# Substitutions in an antibody against a DUF5615 domain-containing protein

The target, a DUF5615 domain-containing protein from a Hyphomonadaceae bacterium: MRFLVDTNLPPALATWLIARGQEARHAAVVLSPQADDRAIWAEAIATGAVVITKDSDYLDLAARVGGARVVLLRCGNLKLAPFRAWFEARWPTVEGLLDLGETALELR

The starting antibody Fv, with its heavy chain (HC) and light chain (LC) each numbered sequentially: VH: QVQLVQSGAEVKKPGSSVKVSCKASGGNFSTHPLGWVRQAPGQGLEWMGVIIPGLDFTDYPQRFQGRVTITADESTATAYMELRSLRSDDTAVYYCARTDVDPVTQKMSMYWGQGTLVTVSS VL: DIQMTQSPSSLSASVGDRVTITCRASDMIYDNLNWYQHKPGEAPKLLIYSASSLETGVPSRFSGSGSGTDFTLTINNLQPEDFATYYCQQYPVLPFSFGGGTKVEIK

This is the structural model for those sequences.
Amino acid sequence: MRFLVDTNLPPALATWLIARGQEARHAAVVLSPQADDRAIWAEAIATGAVVITKDSDYLDLAARVGGARVVLLRCGNLKLAPFRAWFEARWPTVEGLLDLGETALELR
Amino acid sequence: QVQLVQSGAEVKKPGSSVKVSCKASGGNFSTHPLGWVRQAPGQGLEWMGVIIPGLDFTDYPQRFQGRVTITADESTATAYMELRSLRSDDTAVYYCARTDVDPVTQKMSMYWGQGTLVTVSS
Amino acid sequence: DIQMTQSPSSLSASVGDRVTITCRASDMIYDNLNWYQHKPGEAPKLLIYSASSLETGVPSRFSGSGSGTDFTLTINNLQPEDFATYYCQQYPVLPFSFGGGTKVEIK
């Protein structure tokens, strides 16, 4: 699967996804550090990417505009190692639901 | 079935502008990218930019920034490409193209208009 | 922007030949590369998608290989209908971009 990691998430998340055999890019690298949610959503639509974000505004974009998919992380402000552990524990659920065609996921 | 129909050929003078239309039928005009590609005689294909109408989002390669404007009218399912400050090397066939990337297979498909010849001569 | 460098710009070949065309991306694109055949007066035709997958209806004498940044299109047993211009295109990053093209001509 192809993923686009939002600017407020660590670039390491893209590295972890790549290690799991996925395609992943960080929005600050492929767009800009100042990329807004509209530019990120447009990139996701155009390239078939799933947006990974902490910003619930993407749920509204998914519902109102559509054309791309989103994974919303509701993990609070974790340091990098706890964040990796949190994300990796939930990865099988994310992968399974996206494979089933889910378009908007919230992870808690 | 996606179908794209472009406006007819144009002859323009250097320094003027041209606006080519592309009417889409089939598919979802609002949420699928519609791009513009040109080919000058003896040259390759050049991507000129893209619009996503429902997001009111455009993106252009650096070499076209400031000279090209892509717009869309959702009520008529029609996109437009305007190229300003025309030069003789802007003589080309201009294509609109709808792109679609399958989120499962990651396959990119392009659906092309018939092309519009724009000739720039004095 | 991702630049696509394609070589050679042209080549001359005979029917029955094997030809090889290369394409290099300026940044990682994984296998997200299409190959198109383009003949005058027609829209470009998709040959290979995802670097190596053959489009439906395309003869098996066409094959694609590569990943990351370096890609190859191979045409075995060149036929009269294969004389055309060939383009690579990347699509994982906007703006999408094409290689400069390779014109395959009759020797």

All structures and changes in binding described here are computed predictions, and none has been checked by experiment.

## 1. HC P33D/LC Y91L

In which direction does HC P33D/LC Y91L move predicted binding? Sharply downward.

In the starting design, which is the first template, HC Pro33 in CDR-H1 rests against target Ile45 and Ala46, while LC Tyr91 in CDR-L3 grazes target Arg2 and Thr47. The mutant cannot be placed reliably on the target. A carboxylate against two nonpolar side chains is a plausible cause, though either substitution could be responsible. Neither is kept.

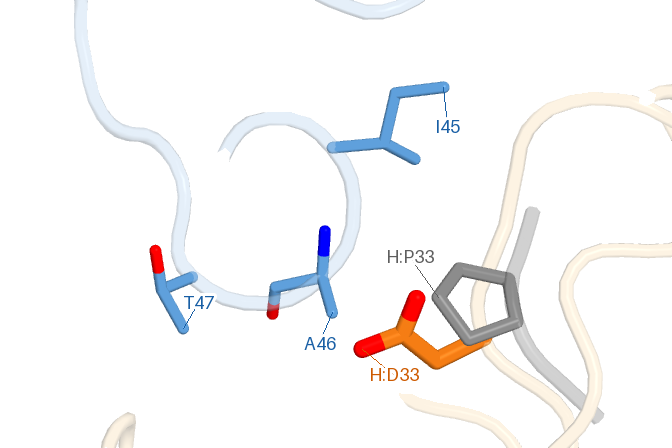
HC P33D is overlaid on the template's pose, with the old side chain gray, the new one orange, and target Ile45, Ala46 and Thr47 blue. In every panel, a dashed line is a polar contact in that particular model; some don't hold up in repeat predictions, and the text doesn't count them.

## 2. HC F57I/LC N32K

Is binding expected to be preserved, improved or reduced after HC F57I/LC N32K? Greatly reduced.

HC Phe57 in CDR-H2 covers target Ala39 and Ala42, and LC Asn32 in CDR-L1 hydrogen-bonds to target Arg2 and Glu23. No dependable arrangement emerges for the mutant. Isoleucine may cover the alanines less well than a flat ring, and lysine may be repelled by target Arg2, but the two effects cannot be separated. The template stays.

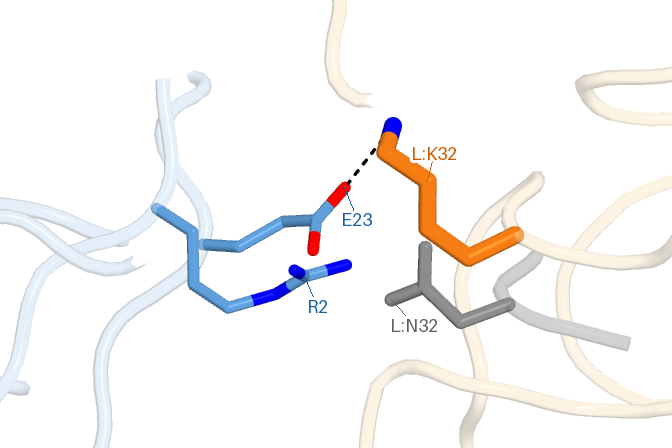
LC N32K is shown with target Arg2 and Glu23.

## 3. HC L55D

With HC L55D, would the antibody be predicted to hold the target more firmly? No, far less firmly.

HC Leu55 in CDR-H2 nestles among target Arg38, Trp41, Ala42 and Val65, all in helices. Aspartate alone is enough to leave the complex without a convincing structure. This largely nonpolar patch probably needs a hydrophobic partner, and even the nearby arginine seems unable to repay the cost of stripping water from a carboxylate. Leucine is retained.

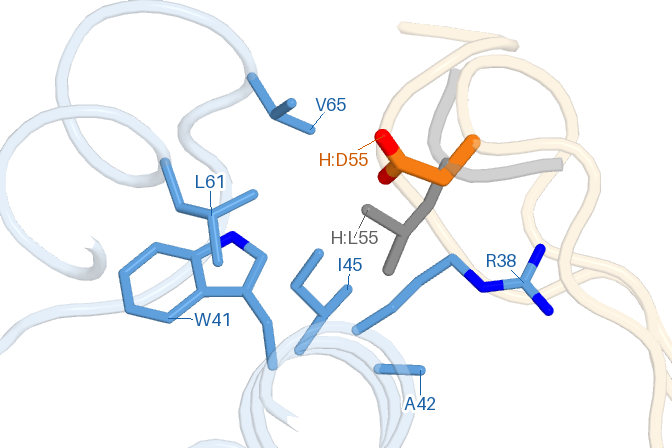
HC L55D is overlaid on the template's pose among target Arg38, Trp41, Ala42, Ile45, Leu61 and Val65.

## 4. HC Q106G

Should predicted binding after HC Q106G be classed as increased, decreased or unchanged? Essentially unchanged.

HC Gln106 in CDR-H3 lies against target Arg2 and hydrogen-bonds to it, whereas glycine hardly reaches it. The lost bond appears to be worth little, as often happens when water can satisfy the same polar groups. The template keeps its glutamine.

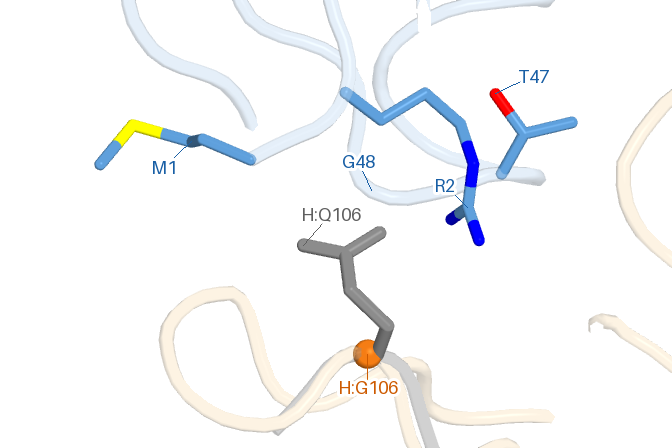
HC Q106G is shown with target Met1, Arg2, Thr47 and Gly48.

## 5. LC D31N

Does LC D31N make the antibody a weaker binder in the prediction? Not weaker, just about equivalent.

LC Asp31 in CDR-L1 sits close to another negative charge, target Glu23. Asparagine removes that pairing and makes only faint contact with the glutamate. The repulsion may be mild to begin with, perhaps because solvent screens it. The substitution is not carried forward.

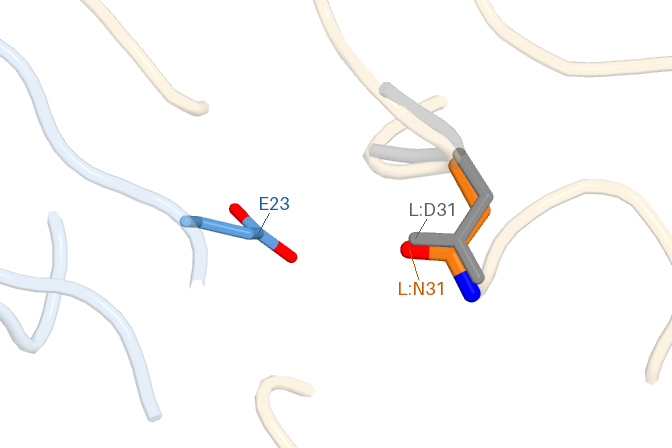
LC D31N is shown beside target Glu23.

## 6. HC F57Y/LC Y91Q

Which way, if any, does computed binding shift with HC F57Y/LC Y91Q? Upward: it is predicted to improve.

HC Tyr57 keeps the ring's contacts with target Ala39 and Ala42 and adds Arg38, whose long, polar-tipped side chain could suit a hydroxyl-bearing ring. LC Gln91 only brushes target Thr47, where tyrosine brushes both Arg2 and Thr47.

Elsewhere, the backbone of HC Pro103 gains a hydrogen bond to target Arg69, and HC Gln106 trades its earlier bond with target Arg2 for bonds to the backbone of Arg2 and Gly48. The benefit may therefore be spread across the interface, and neither substitution can claim it alone. This mutant becomes the template.

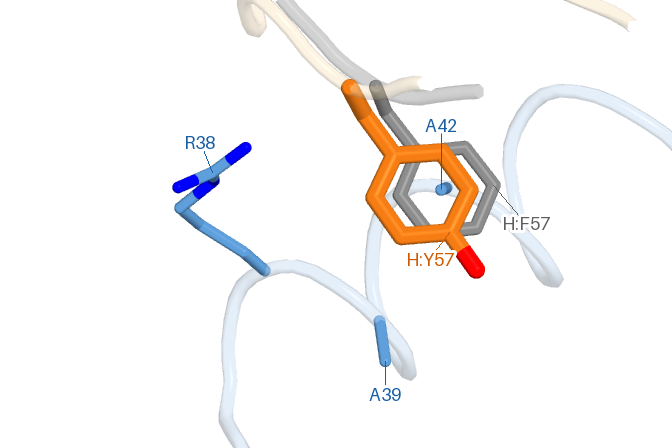
HC F57Y is shown with target Arg38, Ala39 and Ala42.

## 7. HC T31N

Does HC T31N preserve, improve or reduce modelled binding? It improves it.

HC Thr31 in CDR-H1 only skims target Ile45, Val65, Gly66 and Gly67. Asparagine settles against the last three and hydrogen-bonds to the backbone of Val65. Here a target helix gives way to a glycine-containing loop, whose accessible main chain probably suits the longer reach of the amide. Although LC Val93 loses its packing against target Val30, the substitution joins the template.

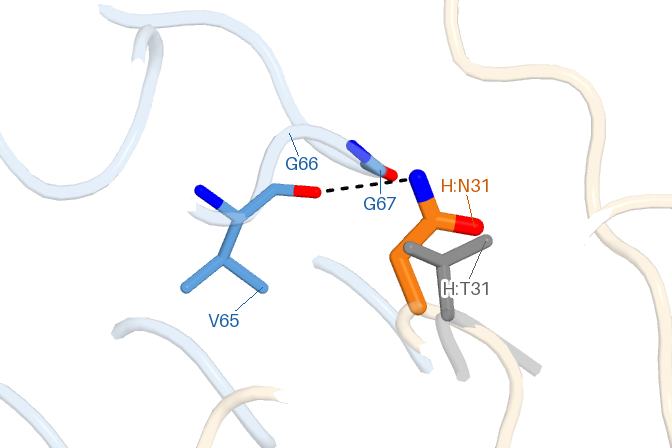
HC T31N is shown with target Val65, Gly66 and Gly67.

## 8. LC N32Q/Q91Y

Would LC N32Q/Q91Y give a firmer predicted hold on the target? No, about as firm as before.

In the current template, LC Asn32 has only marginal contact with target Arg2, Arg25 and Thr47. The longer glutamine forms a hydrogen bond to target Glu43, while LC position 91 grazes target Thr47 with either residue. Restoring tyrosine at no net cost suggests that LC Gln91 is not essential, though the two substitutions could offset each other. The template is unchanged.

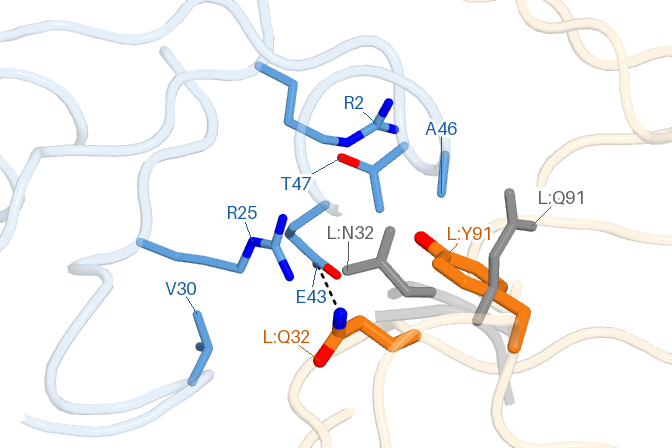
LC N32Q/Q91Y is shown with target Arg2, Arg25, Glu43 and Thr47.

## 9. HC Y57D

Does HC Y57D leave computed binding increased, decreased or unchanged? Decreased, by a wide margin.

HC Tyr57 spreads over target Arg38, Ala39 and Ala42, and with aspartate the antibody finds no trustworthy placement. An acid might look attractive near an arginine, but this single substitution suggests that covering the helix with a broad ring matters more. Tyrosine stays.

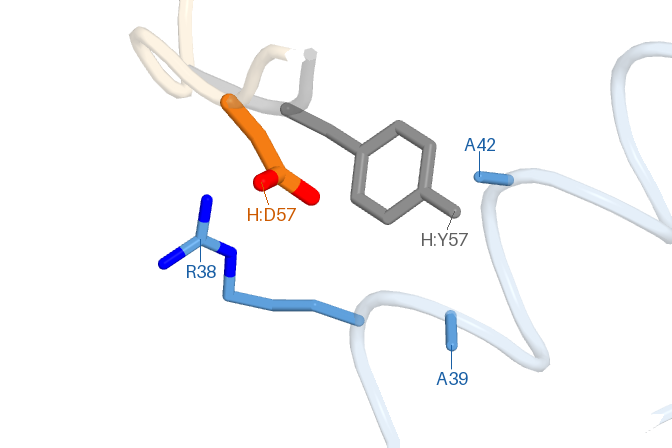
HC Y57D is overlaid on the template's pose beside target Arg38, Ala39 and Ala42.

## 10. LC V93D

Is the LC V93D mutant expected to be a weaker binder? No, a roughly equal one.

LC Val93 in CDR-L3 makes glancing contact with target Val30 and Glu43. Aspartate forms a salt bridge with target Arg25 but also comes close to the negative Glu43. Attraction and repulsion plausibly cancel on this surface of mixed charge, and the template keeps valine.

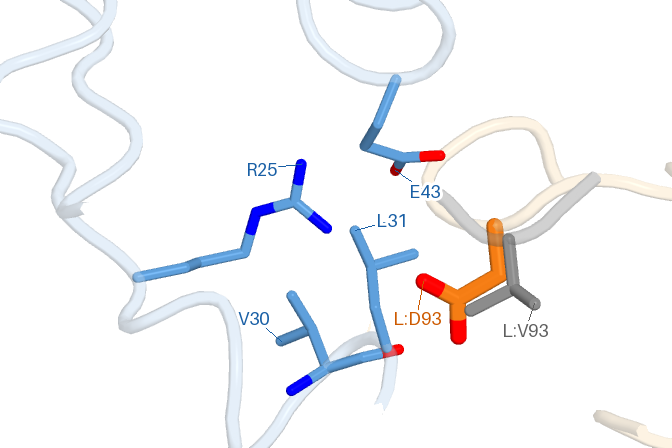
LC V93D is shown with target Arg25, Val30, Leu31 and Glu43.

## 11. HC G54D/V101I

In which direction does predicted binding go with HC G54D/V101I? Steeply downward.

In the template, HC Gly54 in CDR-H2 lightly touches target Arg64 and Val65, and HC Val101 in CDR-H3 skims the target from Ile45 to Gly48. The mutant docks differently: HC Asp54 forms a salt bridge with target Arg64, and HC Ile101 lies against target Val65. The new charge pair thus belongs to a less favorable arrangement, although the contacts do not reveal which substitution causes the move. The pair is set aside.

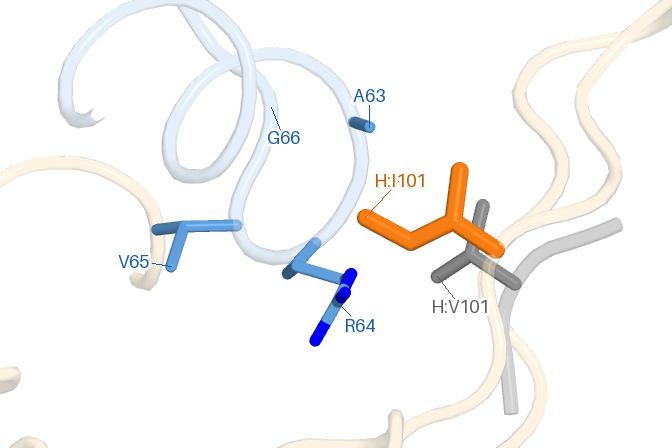
HC V101I is shown with target Ala63, Arg64, Val65 and Gly66, with the template overlaid on the mutant's pose.

## 12. HC V101I/LC P92H

Is modelled binding preserved, improved or reduced following HC V101I/LC P92H? Improved.

With one more carbon than valine, HC Ile101 turns a light touch into packing against target Thr47 and Gly48. In CDR-L3, LC Pro92 scarcely meets target Arg25, Glu43 and Thr47. Histidine hydrogen-bonds to target Glu23, lies along Arg25 and bonds to that arginine through its own backbone. LC Leu94 also gains packing and a backbone hydrogen bond with target Glu43, and LC Phe96 gains contact with target Thr47.

Either substitution or both may contribute, and both enter the template. Since isoleucine is tolerated here, the previous mutant's loss more likely stems from HC G54D or from that particular combination.

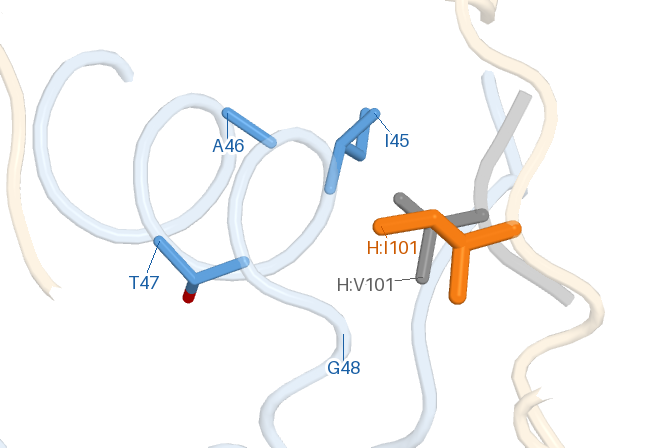
HC V101I is shown with target Ile45, Ala46, Thr47 and Gly48.

## 13. HC Q106G/LC Y30F

With HC Q106G/LC Y30F, would the antibody be expected to grip more firmly? No, about as firmly as the template.

Glycine gives up the packing and hydrogen bond that HC Gln106 makes with the backbone of target Gly48. In CDR-L1, LC Phe30 keeps the tyrosine's contact with target Glu23 and adds Ile18. Elsewhere, LC Ser50 gains a hydrogen bond to target Arg2, while LC Leu94 loses its packing against target Glu43. These changes may be minor or may balance out. Neither substitution is adopted.

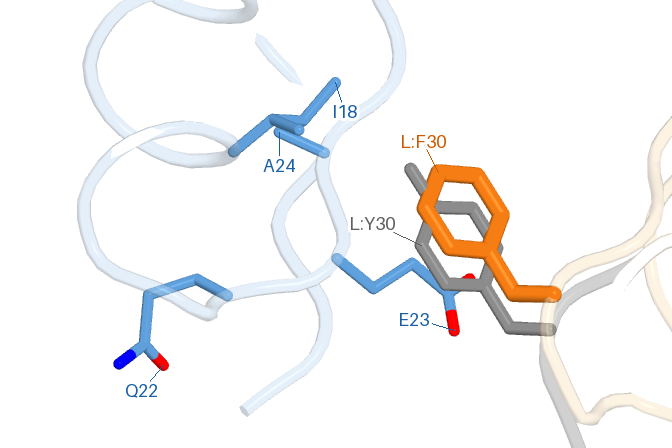
LC Y30F is shown with target Ile18, Gln22, Glu23 and Ala24.

## 14. HC P103A/LC L94M

Is the predicted effect of HC P103A/LC L94M on binding an increase, a decrease or no change? No appreciable change.

HC Ala103 in CDR-H3 keeps the backbone hydrogen bond to target Arg69 and leans on that residue, where proline leans on Gly67 and Ala68. LC Met94 retains leucine's contacts with target Glu43 and Ala46, including the backbone bond to Glu43, and adds Ala42. HC Gln106 loses its packing against target Gly48. Both positions may accept these nonpolar replacements because their main-chain bonds survive. The template stands.

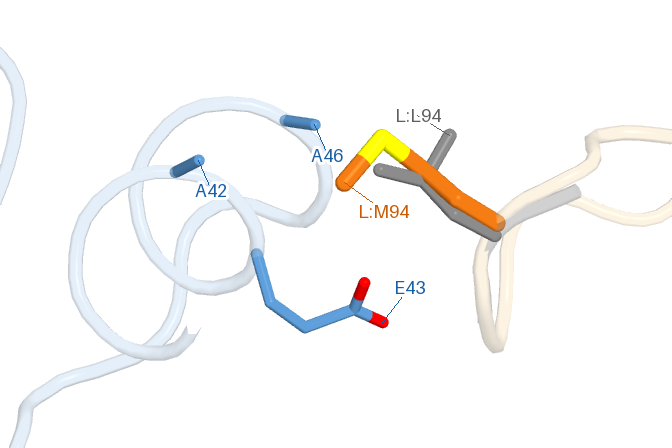
LC L94M is shown with target Ala42, Glu43 and Ala46.

## 15. HC N31S/P33D

Might HC N31S/P33D make this a weaker binder? Yes, it is predicted to be weaker.

HC Ser31 touches only target Gly66, losing the asparagine's hydrogen bond to Val65 and its packing against Val65 and Gly67. HC Asp33 keeps target Ala46 but loses Ile45. In CDR-H3, HC Pro103 shifts from target Gly67 and Ala68 to Arg69, and HC Val104 loses target Gly101.

Serine may be too short, and aspartate too polar for its neighbors. Both mutants containing HC P33D fare poorly, though neither tests it alone. The template is retained.

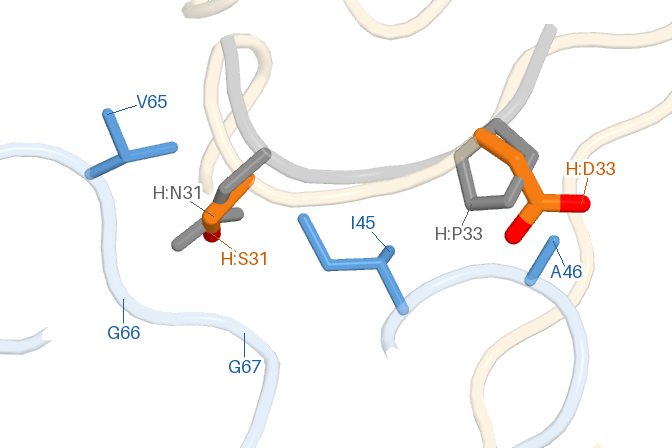
HC N31S/P33D is shown with target Ile45, Ala46, Val65, Gly66 and Gly67.

## 16. HC Y57R/P103R

Which way does HC Y57R/P103R take computed binding? Far downward.

HC Tyr57 covers target Arg38, Ala39 and Ala42, while HC Pro103 fits against target Gly67 and Ala68 and bonds through its backbone to Arg69. The mutant yields no reliable complex. Each new arginine would sit near a target arginine, so repulsion and lost packing are reasonable suspects, with the share of each substitution unknown. Neither is kept.

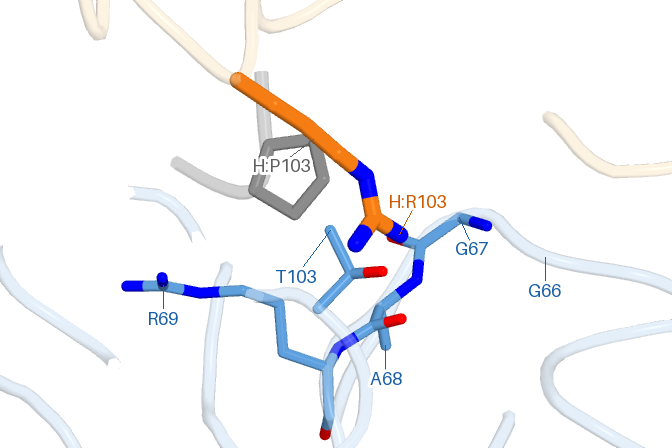
HC P103R is overlaid on the template's pose near target Gly66, Gly67, Ala68, Arg69 and Thr103.

## What the target asks of a binder

The best design is mutant 12, which carries HC T31N/F57Y/V101I and LC Y91Q/P92H and is predicted to bind far better than the starting antibody.

Its sequence: VH: QVQLVQSGAEVKKPGSSVKVSCKASGGNFSNHPLGWVRQAPGQGLEWMGVIIPGLDYTDYPQRFQGRVTITADESTATAYMELRSLRSDDTAVYYCARTDIDPVTQKMSMYWGQGTLVTVSS VL: DIQMTQSPSSLSASVGDRVTITCRASDMIYDNLNWYQHKPGEAPKLLIYSASSLETGVPSRFSGSGSGTDFTLTINNLQPEDFATYYCQQQHVLPFSFGGGTKVEIK

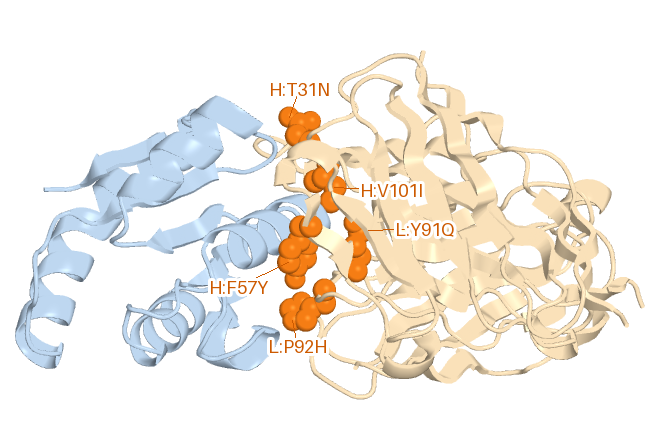
The final complex is shown with the target pale blue, the antibody pale orange, and the side chains that differ from the start as orange spheres.

The predictions favor nonpolar coverage of the target's helical face from Arg38 to Ala46. The clearest needs are a hydrophobic residue such as leucine at HC 55 and an aromatic ring at HC 57. HC Pro33, HC Ile52, LC Leu94 and LC Phe96 complete that cover, and HC Ile101 extends it to target Thr47 and Gly48.

Around this core, they favor hydrogen bonds from side chains with enough reach. HC Asn31, bonded to the backbone of target Val65, is the only gain traced to a single substitution. LC His92, which engages target Glu23 and Arg25, is supported as part of a pair. Backbone bonds from HC 103 and LC 94 persist with alanine and methionine respectively, and HC 106, LC 31 and LC 93 each tolerate the single substitution tried.

The predictions argue against acids at HC 55 and HC 57 and, less directly, against new charges at HC 33, HC 54, HC 103 and LC 32. Although the site is rich in arginines, no mutant that adds a charged side chain improves predicted binding, even when a salt bridge forms.